The starting design is a 64-residue, three-helix minibinder with no dependable placement on its target, an HTH tetR-type domain-containing protein from Actinomycetota. All structures and binding outcomes here are predictions, with no measurements behind them.

Target: MGTEPGLRERKKQQTRQSIADTARALFAERGFDRVTVAEVARAANVSEATVFNYFPTKEDLVFSGLEAFETALVGAVRDRAPGESVAAAFGRFVAQPRGLLRTADPETVRELAGITRVITESPALLARERQIFDRYTRALAGLIAEETRARPDDVVPWVVANALIGVHRALLDYARRQVHAGRTGPGLARAVRARADRAIAALEQGLADLGAR

Starting design: MSSSFADRLRELLDDGEISPEEHDLTYFFALFGGLSFDEDDDSDDPASRAFRSAYRKIRRRARR

The two are predicted to dock like this:
């Protein structure tokens, strides 16, 4: 086991994150539409070609963690406790109180709200976010289909995945509205968890009869 | 740009205190995909572990 291969891989990831962080800072300052990839490249001290090697589209500069999040989401459901339903595991993953929302200082909260506003004010970024949620839906549907040994034409895994991702989208939308209205802290975290619990409970009630065999 | 969370998280990455994966997950959870992790929560999935690890390190540095 050599540290050299791990170090090289780590440095590549650090470069990728440097480009993403540089872009996010520029977007927060000037707005998404007013910053070009060429400007990001200059600010990150790389070529434009290098940026595109890491981020196929300009929108990907904002959503650089999406693959890691997908892996974590699928893993949380796949590795759920014996007896725990898919819906319960999913709800636990997306509804966990964010330590950041509970303990972040006001300056950090304002920083995060700023870039969130960049996203919600950009039609291009909202369109990309919808594509990301569709990607998560496909990954979750694939996992459900695999675990239930569903036939290739069975639509139930897709329906279940869409319902669960719909919960995630609703919670994100709720949290963003609260943050934009200046509401943060442990109260927000509790409100999000309560809403997640209600949504998951409703889905589990509706889905229990479908999967009871 | 003021402080702070992003700068502190990046410093941890540059100092080798967190992995690129931990950095990505923490930042992505903070901005787009997650709502938070309770640092007292003992959930064992990779995202929860990565977030808790990075967040504890940020907090230790901030207390100084």
């Amino acid at each position: 086991m050599g540290t050299e291969p791990g170090l090289r891989e780590r440095k590549k990831q650090q470069t990728r994150q440097s480009i993403a962080d540089t872009a996010r800072a520029l977007f927060a300052e000037r707005g998404f539409d007013r910053v070009t990839v060429a400007e990001v490249a200059r600010a990150a001290n790389v070529s434009e070609a290098t940026v595109f090697n890491y981020f196929p589209t300009k929108e990907d500069l904002v959503f650089s963690g999406l693959e890691a999040f997908e892996t974590a989401l699928v893993g949380a459901v796949r590795d759920r406790a014996p007896g725990e339903s898919v819906a319960a595991a999913f709800g636990r993953f997306v509804a966990q109180p964010r330590g950041l929302l509970r303990t972040a200082d006001p300056e950090t909260v304002r920083e995060l709200a700023g870039i969130t506003r960049v996203i919600t004010e950009s039609p291009a970024l909202l369109a990309r976010e919808r594509q990301i949620f569709d990607r998560y839906t496909r990954a979750l549907a694939g996992l459900i289909a695999e675990e239930t040994r569903a036939r290739p034409d069975d639509v139930v895994p897709w329906v279940v995945a869409n319902a669960l991702i719909g919960v995630h989208r609703a919670l994100l939308d709720y949290a963003r509205r609260q943050v934009h209205a200046g509401r943060t802290g442990p109260g927000l975290a509790r409100a999000v968890r309560a809403r997640a619990d209600r949504a998951i409970a409703a889905l589990e009630q509706g889905l229990a009869d479908l999967g009871a065999r | 740009m003021s402080s702070s969370f992003a700068d502190r998280l990046r410093e941890l990455l540059d100092d080798g205190e967190i992995s690129p994966e931990e950095h990505d997950l923490t930042y992505f959870f903070a901005l787009f995909g997650g709502l938070s992790f309770d640092e007292d929560d003992d959930s064992d999935d990779p995202a929860s572990r990565a977030f808790r690890s990075a967040y504890r390190k940020i907090r230790r540095r901030a207390r100084r």

Were the binder to take on leucine 25 to alanine and phenylalanine 32 to arginine, the predicted result would be weaker binding. Both mutations strip hydrophobic surface from helix 2, which may matter, but there is no reliable pose to check this against.

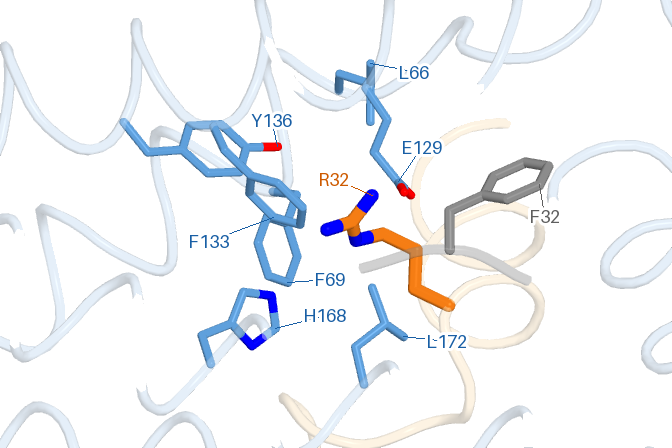
Phenylalanine 32 to arginine near target Leu66, Phe69 and Glu129, with the old side chain gray, the new one orange and target residues blue. Each close-up shows one of several predicted models, with close polar atoms joined by dashes; only those that persist from model to model count as bonds in the text.

Relative to the working design, still the original sequence, alanine 30 to valine with leucine 31 to phenylalanine gives about the same modelled binding. Extra hydrophobic bulk at these helix 2 positions leaves the docking unresolved.

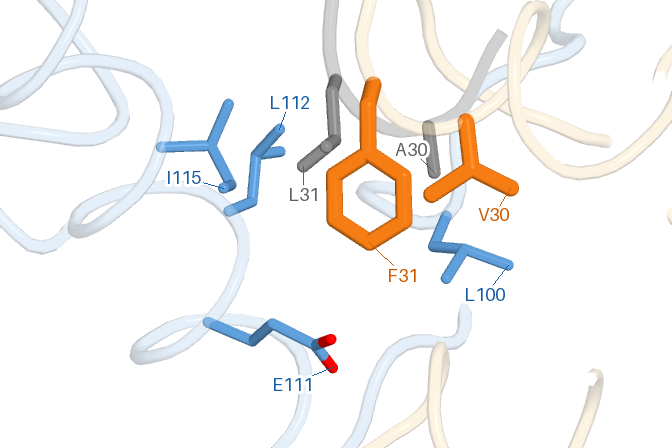
Alanine 30 to valine and leucine 31 to phenylalanine, with target Leu100, Leu112 and Ile115.

After serine 2 to asparagine, in the N-terminal loop, and leucine 25 to tryptophan, the binder is expected to lose affinity. Its placement stays uncertain, so no contact explains the loss.

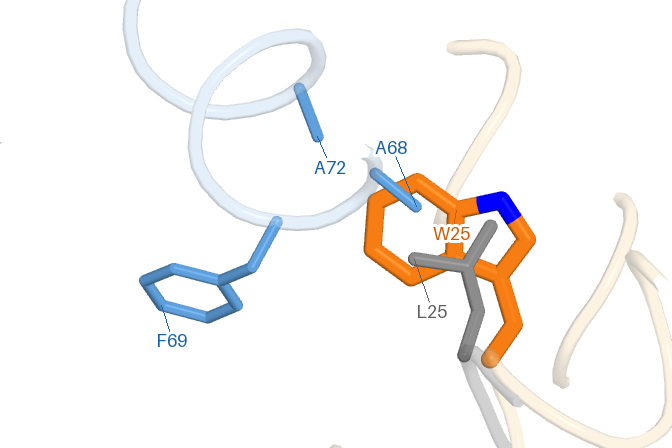
Leucine 25 to tryptophan beside target Ala68, Phe69 and Ala72.

From what the model says, glycine 34 to threonine likely has little effect on binding. Adding a small branched side chain here in helix 2 does not settle the pose.

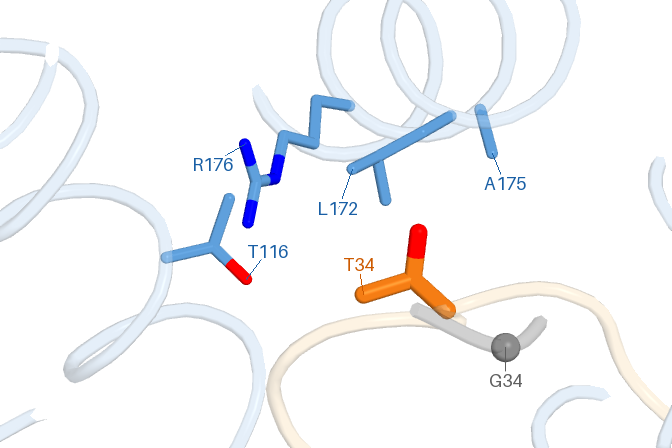
Glycine 34 to threonine near target Thr116 and Leu172, with the old binder overlaid on the new pose.

Consider arginine 10 to serine, alanine 30 to leucine and leucine 35 to glutamate, which together worsen predicted binding. An already acidic binder becomes more negative, though without a trustworthy pose the cause stays open.

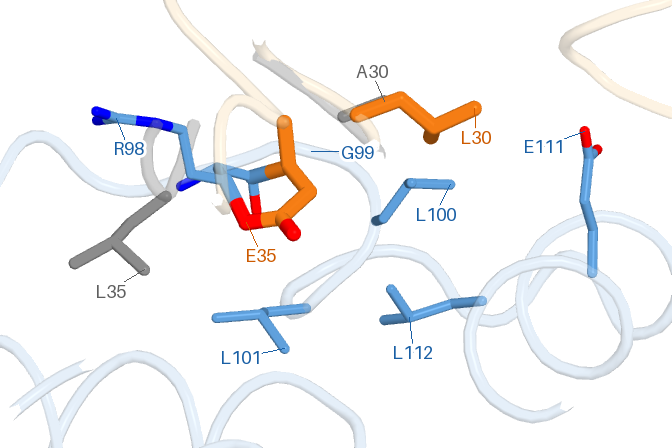
Alanine 30 to leucine and leucine 35 to glutamate near target Leu100 and Leu112, with the old binder overlaid on the new pose.

The computed effect of arginine 8 to lysine is roughly neutral. Helix 1 keeps its positive charge at this position, and the binder still has no definite seat.

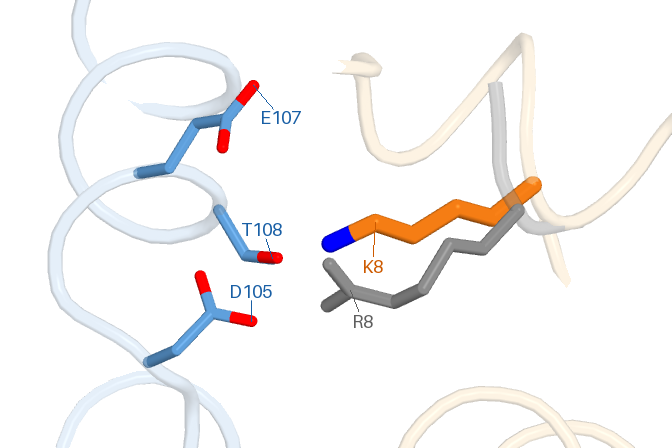
Arginine 8 to lysine beside target Asp105, Glu107 and Thr108.

Were histidine 23 to tyrosine and aspartate 24 to serine introduced, predicted binding would fall. Helix 2 gains a larger ring and loses a carboxylate, but the docking is too uncertain to say which matters. The starting sequence remains the working design.

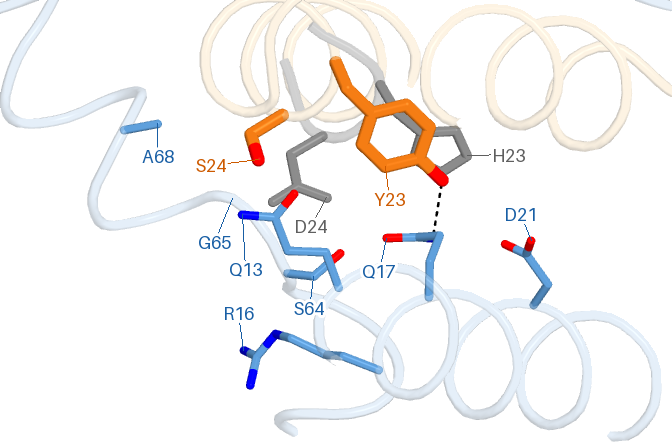
Histidine 23 to tyrosine and aspartate 24 to serine, with target Arg16, Gln17 and Asp21.

Relative to the working design, phenylalanine 28 to tryptophan makes a far better predicted binder, and is kept. A credible pose emerges, with the indole on helix 2 lying against target Phe63, Gly65, Leu66 and Phe69 and hydrogen bonding to the backbone of Ser64. Tryptophan offers a broader face and a ring NH that phenylalanine lacks, which plausibly fix the helix in one orientation.

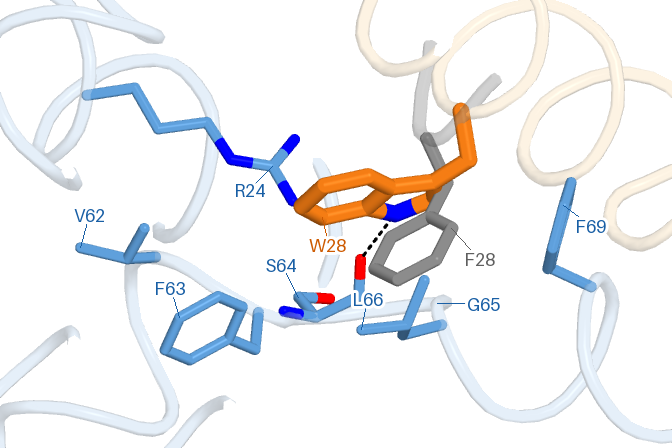
Phenylalanine 28 to tryptophan among target Phe63, Ser64, Leu66 and Phe69.

After proline 20 to glutamine and phenylalanine 32 to tyrosine, the binder gains predicted affinity, and both carry forward. Early in helix 2, Pro20 rested on target Gln13, whereas Gln20 hydrogen bonds to target Gln17. Tyr32 keeps the ring's contacts with target Leu66, Phe69, Phe133 and Leu172, loses His168, and adds a hydrogen bond to Glu129. Binder Leu35, Ser36 and Phe51 also gain packing. Either new hydrogen bond could be helping.

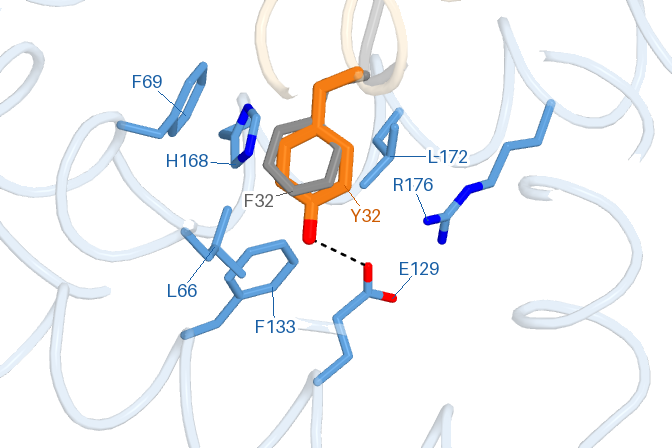
Phenylalanine 32 to tyrosine among target Leu66, Phe69, Glu129 and Phe133.

According to the model, glycine 33 to glutamine likely leaves binding about where it is, and is not adopted. Gly33 only grazes target Arg98, while Gln33 reaches from helix 2 to lie against target Phe69 and Arg98, hydrogen bonding to Arg98 and the backbones of Phe93 and Val94. The cost of ordering and desolvating a flexible amide may cancel these gains.

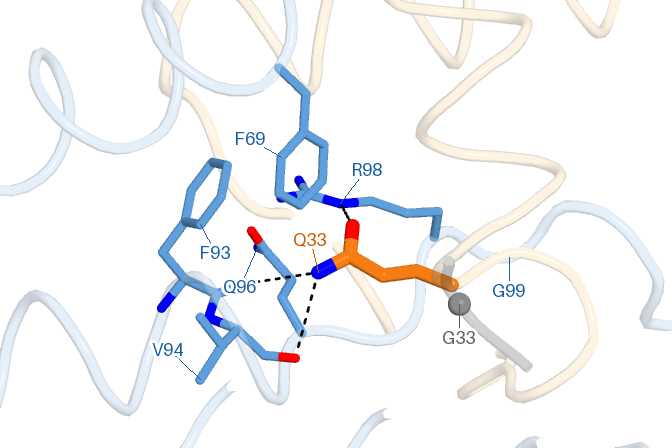
Glycine 33 to glutamine, with target Phe69, Phe93, Val94 and Arg98.

Now consider glycine 33 to glutamine together with tyrosine 55 to leucine, which improves modelled binding; both join the working design. Gln33 makes much the same contacts, minus the bond to target Val94. On helix 3, Leu55 meets target Leu100 as the tyrosine did, while binder Phe5 and Phe51 leave that residue. Since Gln33 alone was neutral, Leu55 appears to tip the balance in this background, perhaps because a smaller side chain lets the helices settle differently.

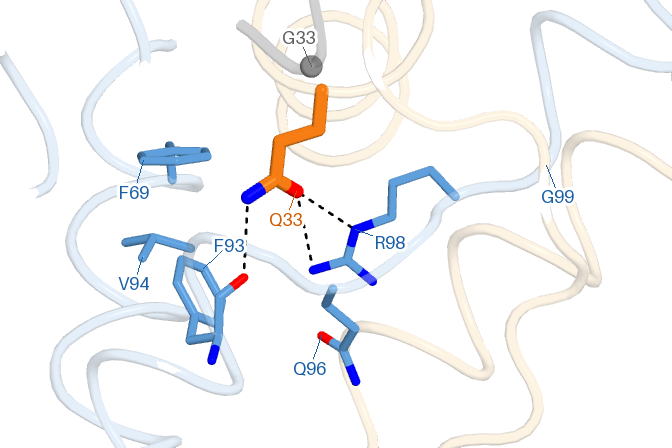
Glycine 33 to glutamine in the paired variant, near target Phe69, Phe93 and Arg98.

The predicted effect of arginine 10 to glutamate with tyrosine 32 to phenylalanine is strongly negative. On helix 1, binder Arg10 forms a salt bridge with target Asp21, and glutamate puts a like charge there instead. Phe32 gives up the hydrogen bond to target Glu129 and the contact with Phe133. Both acids thus lose a partner, though the damage cannot be apportioned between the mutations.

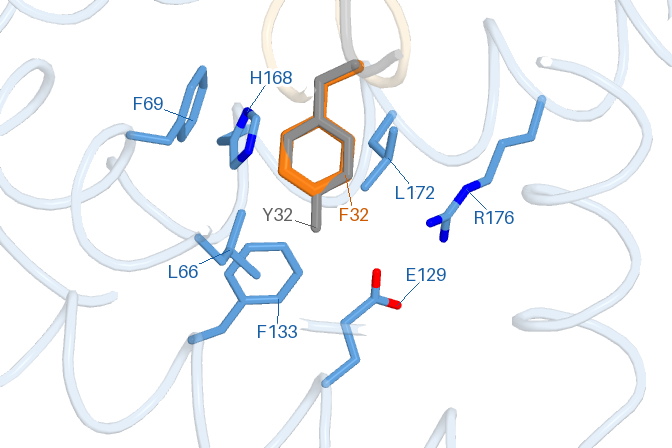
Tyrosine 32 to phenylalanine among target Leu66, Glu129, Phe133 and Leu172.

Were the binder to take on phenylalanine 37 to leucine and aspartate 38 to phenylalanine, it would be expected to bind less well. In the loop after helix 2, Phe37 sits against target Ala95, Pro97 and Val192, but Leu37 here only brushes Leu100, Gly185 and Pro186. Phe38 retains target Pro186 but loses the aspartate's packing and backbone hydrogen bond with Arg102. The loop seems to slip from its seat.

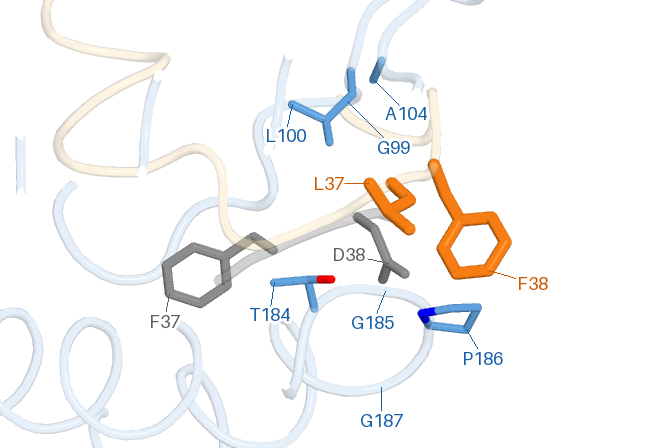
Phenylalanine 37 to leucine and aspartate 38 to phenylalanine near target Leu100 and Pro186, with the old binder overlaid on the new pose.

Against the working design, leucine 13 to phenylalanine, glutamine 20 to serine and phenylalanine 37 to leucine make a better predicted binder, and all three stay. Phe13 extends helix 1's contact from target Gln17 to Gln13 and Gln14, and its backbone bonds to target Arg10. Ser20 trades the hydrogen bond to target Gln17 for bonds to Gln13 and Arg16, and binder Asp24 gains a salt bridge to that arginine.

With Asp38 still beside it, Leu37 now lies against target Ala95, Gln96 and Val192 and pairs backbone to backbone with Arg98. Leucine therefore seems acceptable here, casting suspicion on Phe38 for the previous loss, although no single mutation can claim this gain.

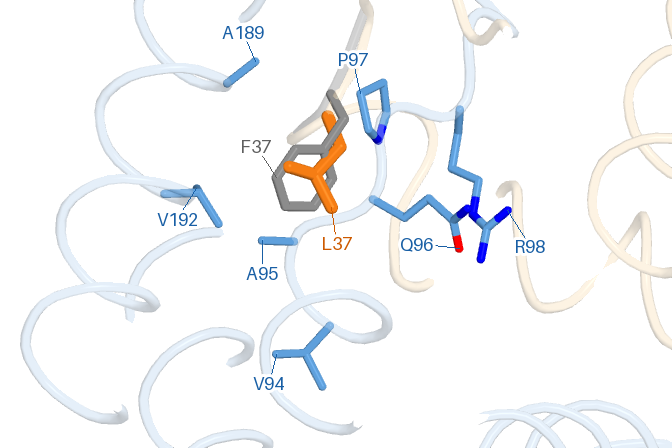
Phenylalanine 37 to leucine beside target Ala95, Gln96, Arg98 and Val192.

After arginine 8 to phenylalanine, leucine 31 to aspartate and serine 36 to proline, computed affinity drops sharply and the pose becomes unreliable. Arg8 had formed a salt bridge with target Asp105 and a hydrogen bond with Thr108, Leu31 had covered target Leu112 and Ile115, and Ser36 had shared a backbone hydrogen bond with target Ala189. Losing an ion pair, pressing a charge onto hydrophobic surface and constraining the helix end with proline are all plausible causes.

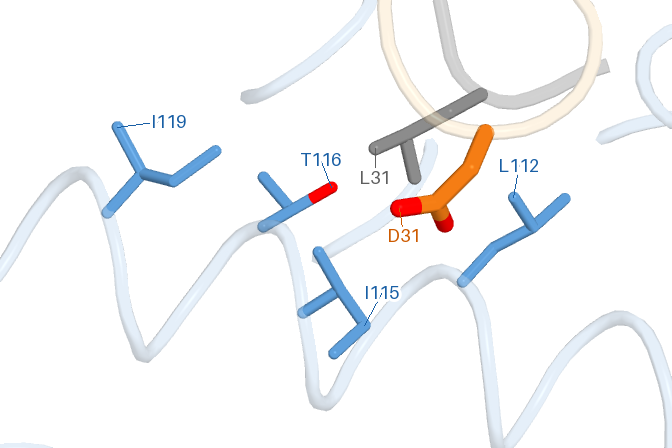
Leucine 31 to aspartate, with target Leu112, Ile115, Thr116 and Ile119.

By the model's account, phenylalanine 51 to methionine with arginine 59 to tyrosine likely diminishes binding greatly. On helix 3, Phe51 leans on target Arg98, whereas Met51 finds no lasting partner. Position 59 stays peripheral, skimming target Arg102 before and Thr103 and Ala104 after. Losing an aromatic face against arginine may matter, and hydrogen bonds lost at distant binder Phe13 and Asp14 suggest a wider shift.

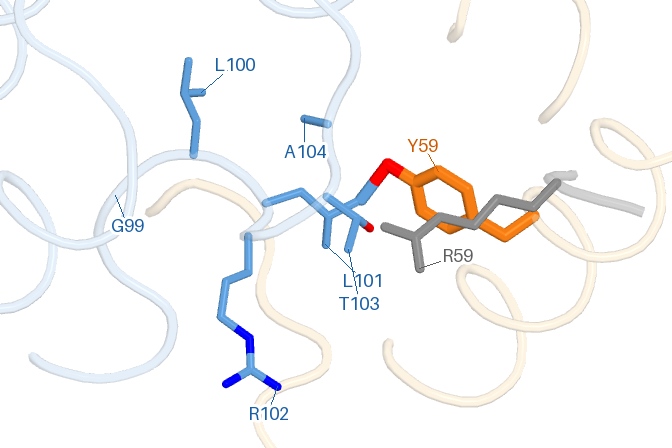
Arginine 59 to tyrosine near target Arg102, Thr103 and Ala104.

The best design overall carries Phe13, Ser20, Trp28, Tyr32, Gln33, Leu37 and Leu55. It has a confidently modelled interface and is predicted to bind far better than the start.

Final design: MSSSFADRLRELFDDGEISSEEHDLTYWFALYQGLSLDEDDDSDDPASRAFRSALRKIRRRARR

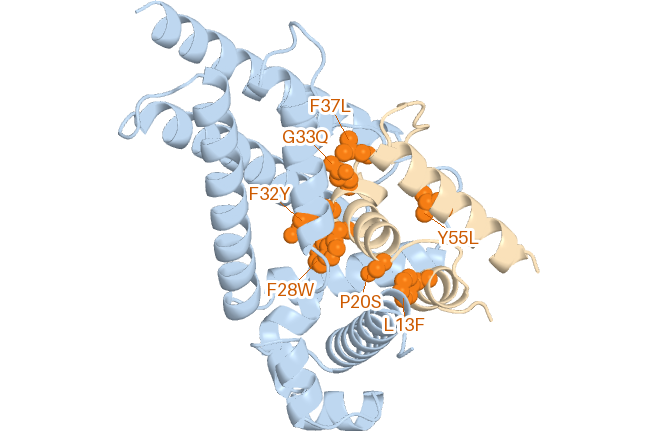
The whole final complex, with the target pale blue, the binder pale orange and side chains that differ from the start as orange spheres.

The predictions favor a binder anchored through helix 2 by aromatics that also hydrogen bond. Trp28, bonded to the backbone of target Ser64, has the clearest support, while Tyr32, reaching target Glu129, was tested only in combinations. Around them, the favored design keeps hydrophobic Leu31 and Leu35 against target Leu112, and matches charges with binder Arg8, Arg10 and Asp24 opposite target Asp105, Asp21 and Arg16, respectively. Aromatic Phe13 and small, polar Ser20 meet target Gln13, while Gln33, Leu37, Asp38, Phe51 and Leu55 engage the target loop around Arg98 and Leu100. Judging from combined mutations, the predictions disfavor charge at binder positions 31, 32 or 35, an acid facing target Asp21, a bulky hydrophobe at 38, and loss of the ring at 51.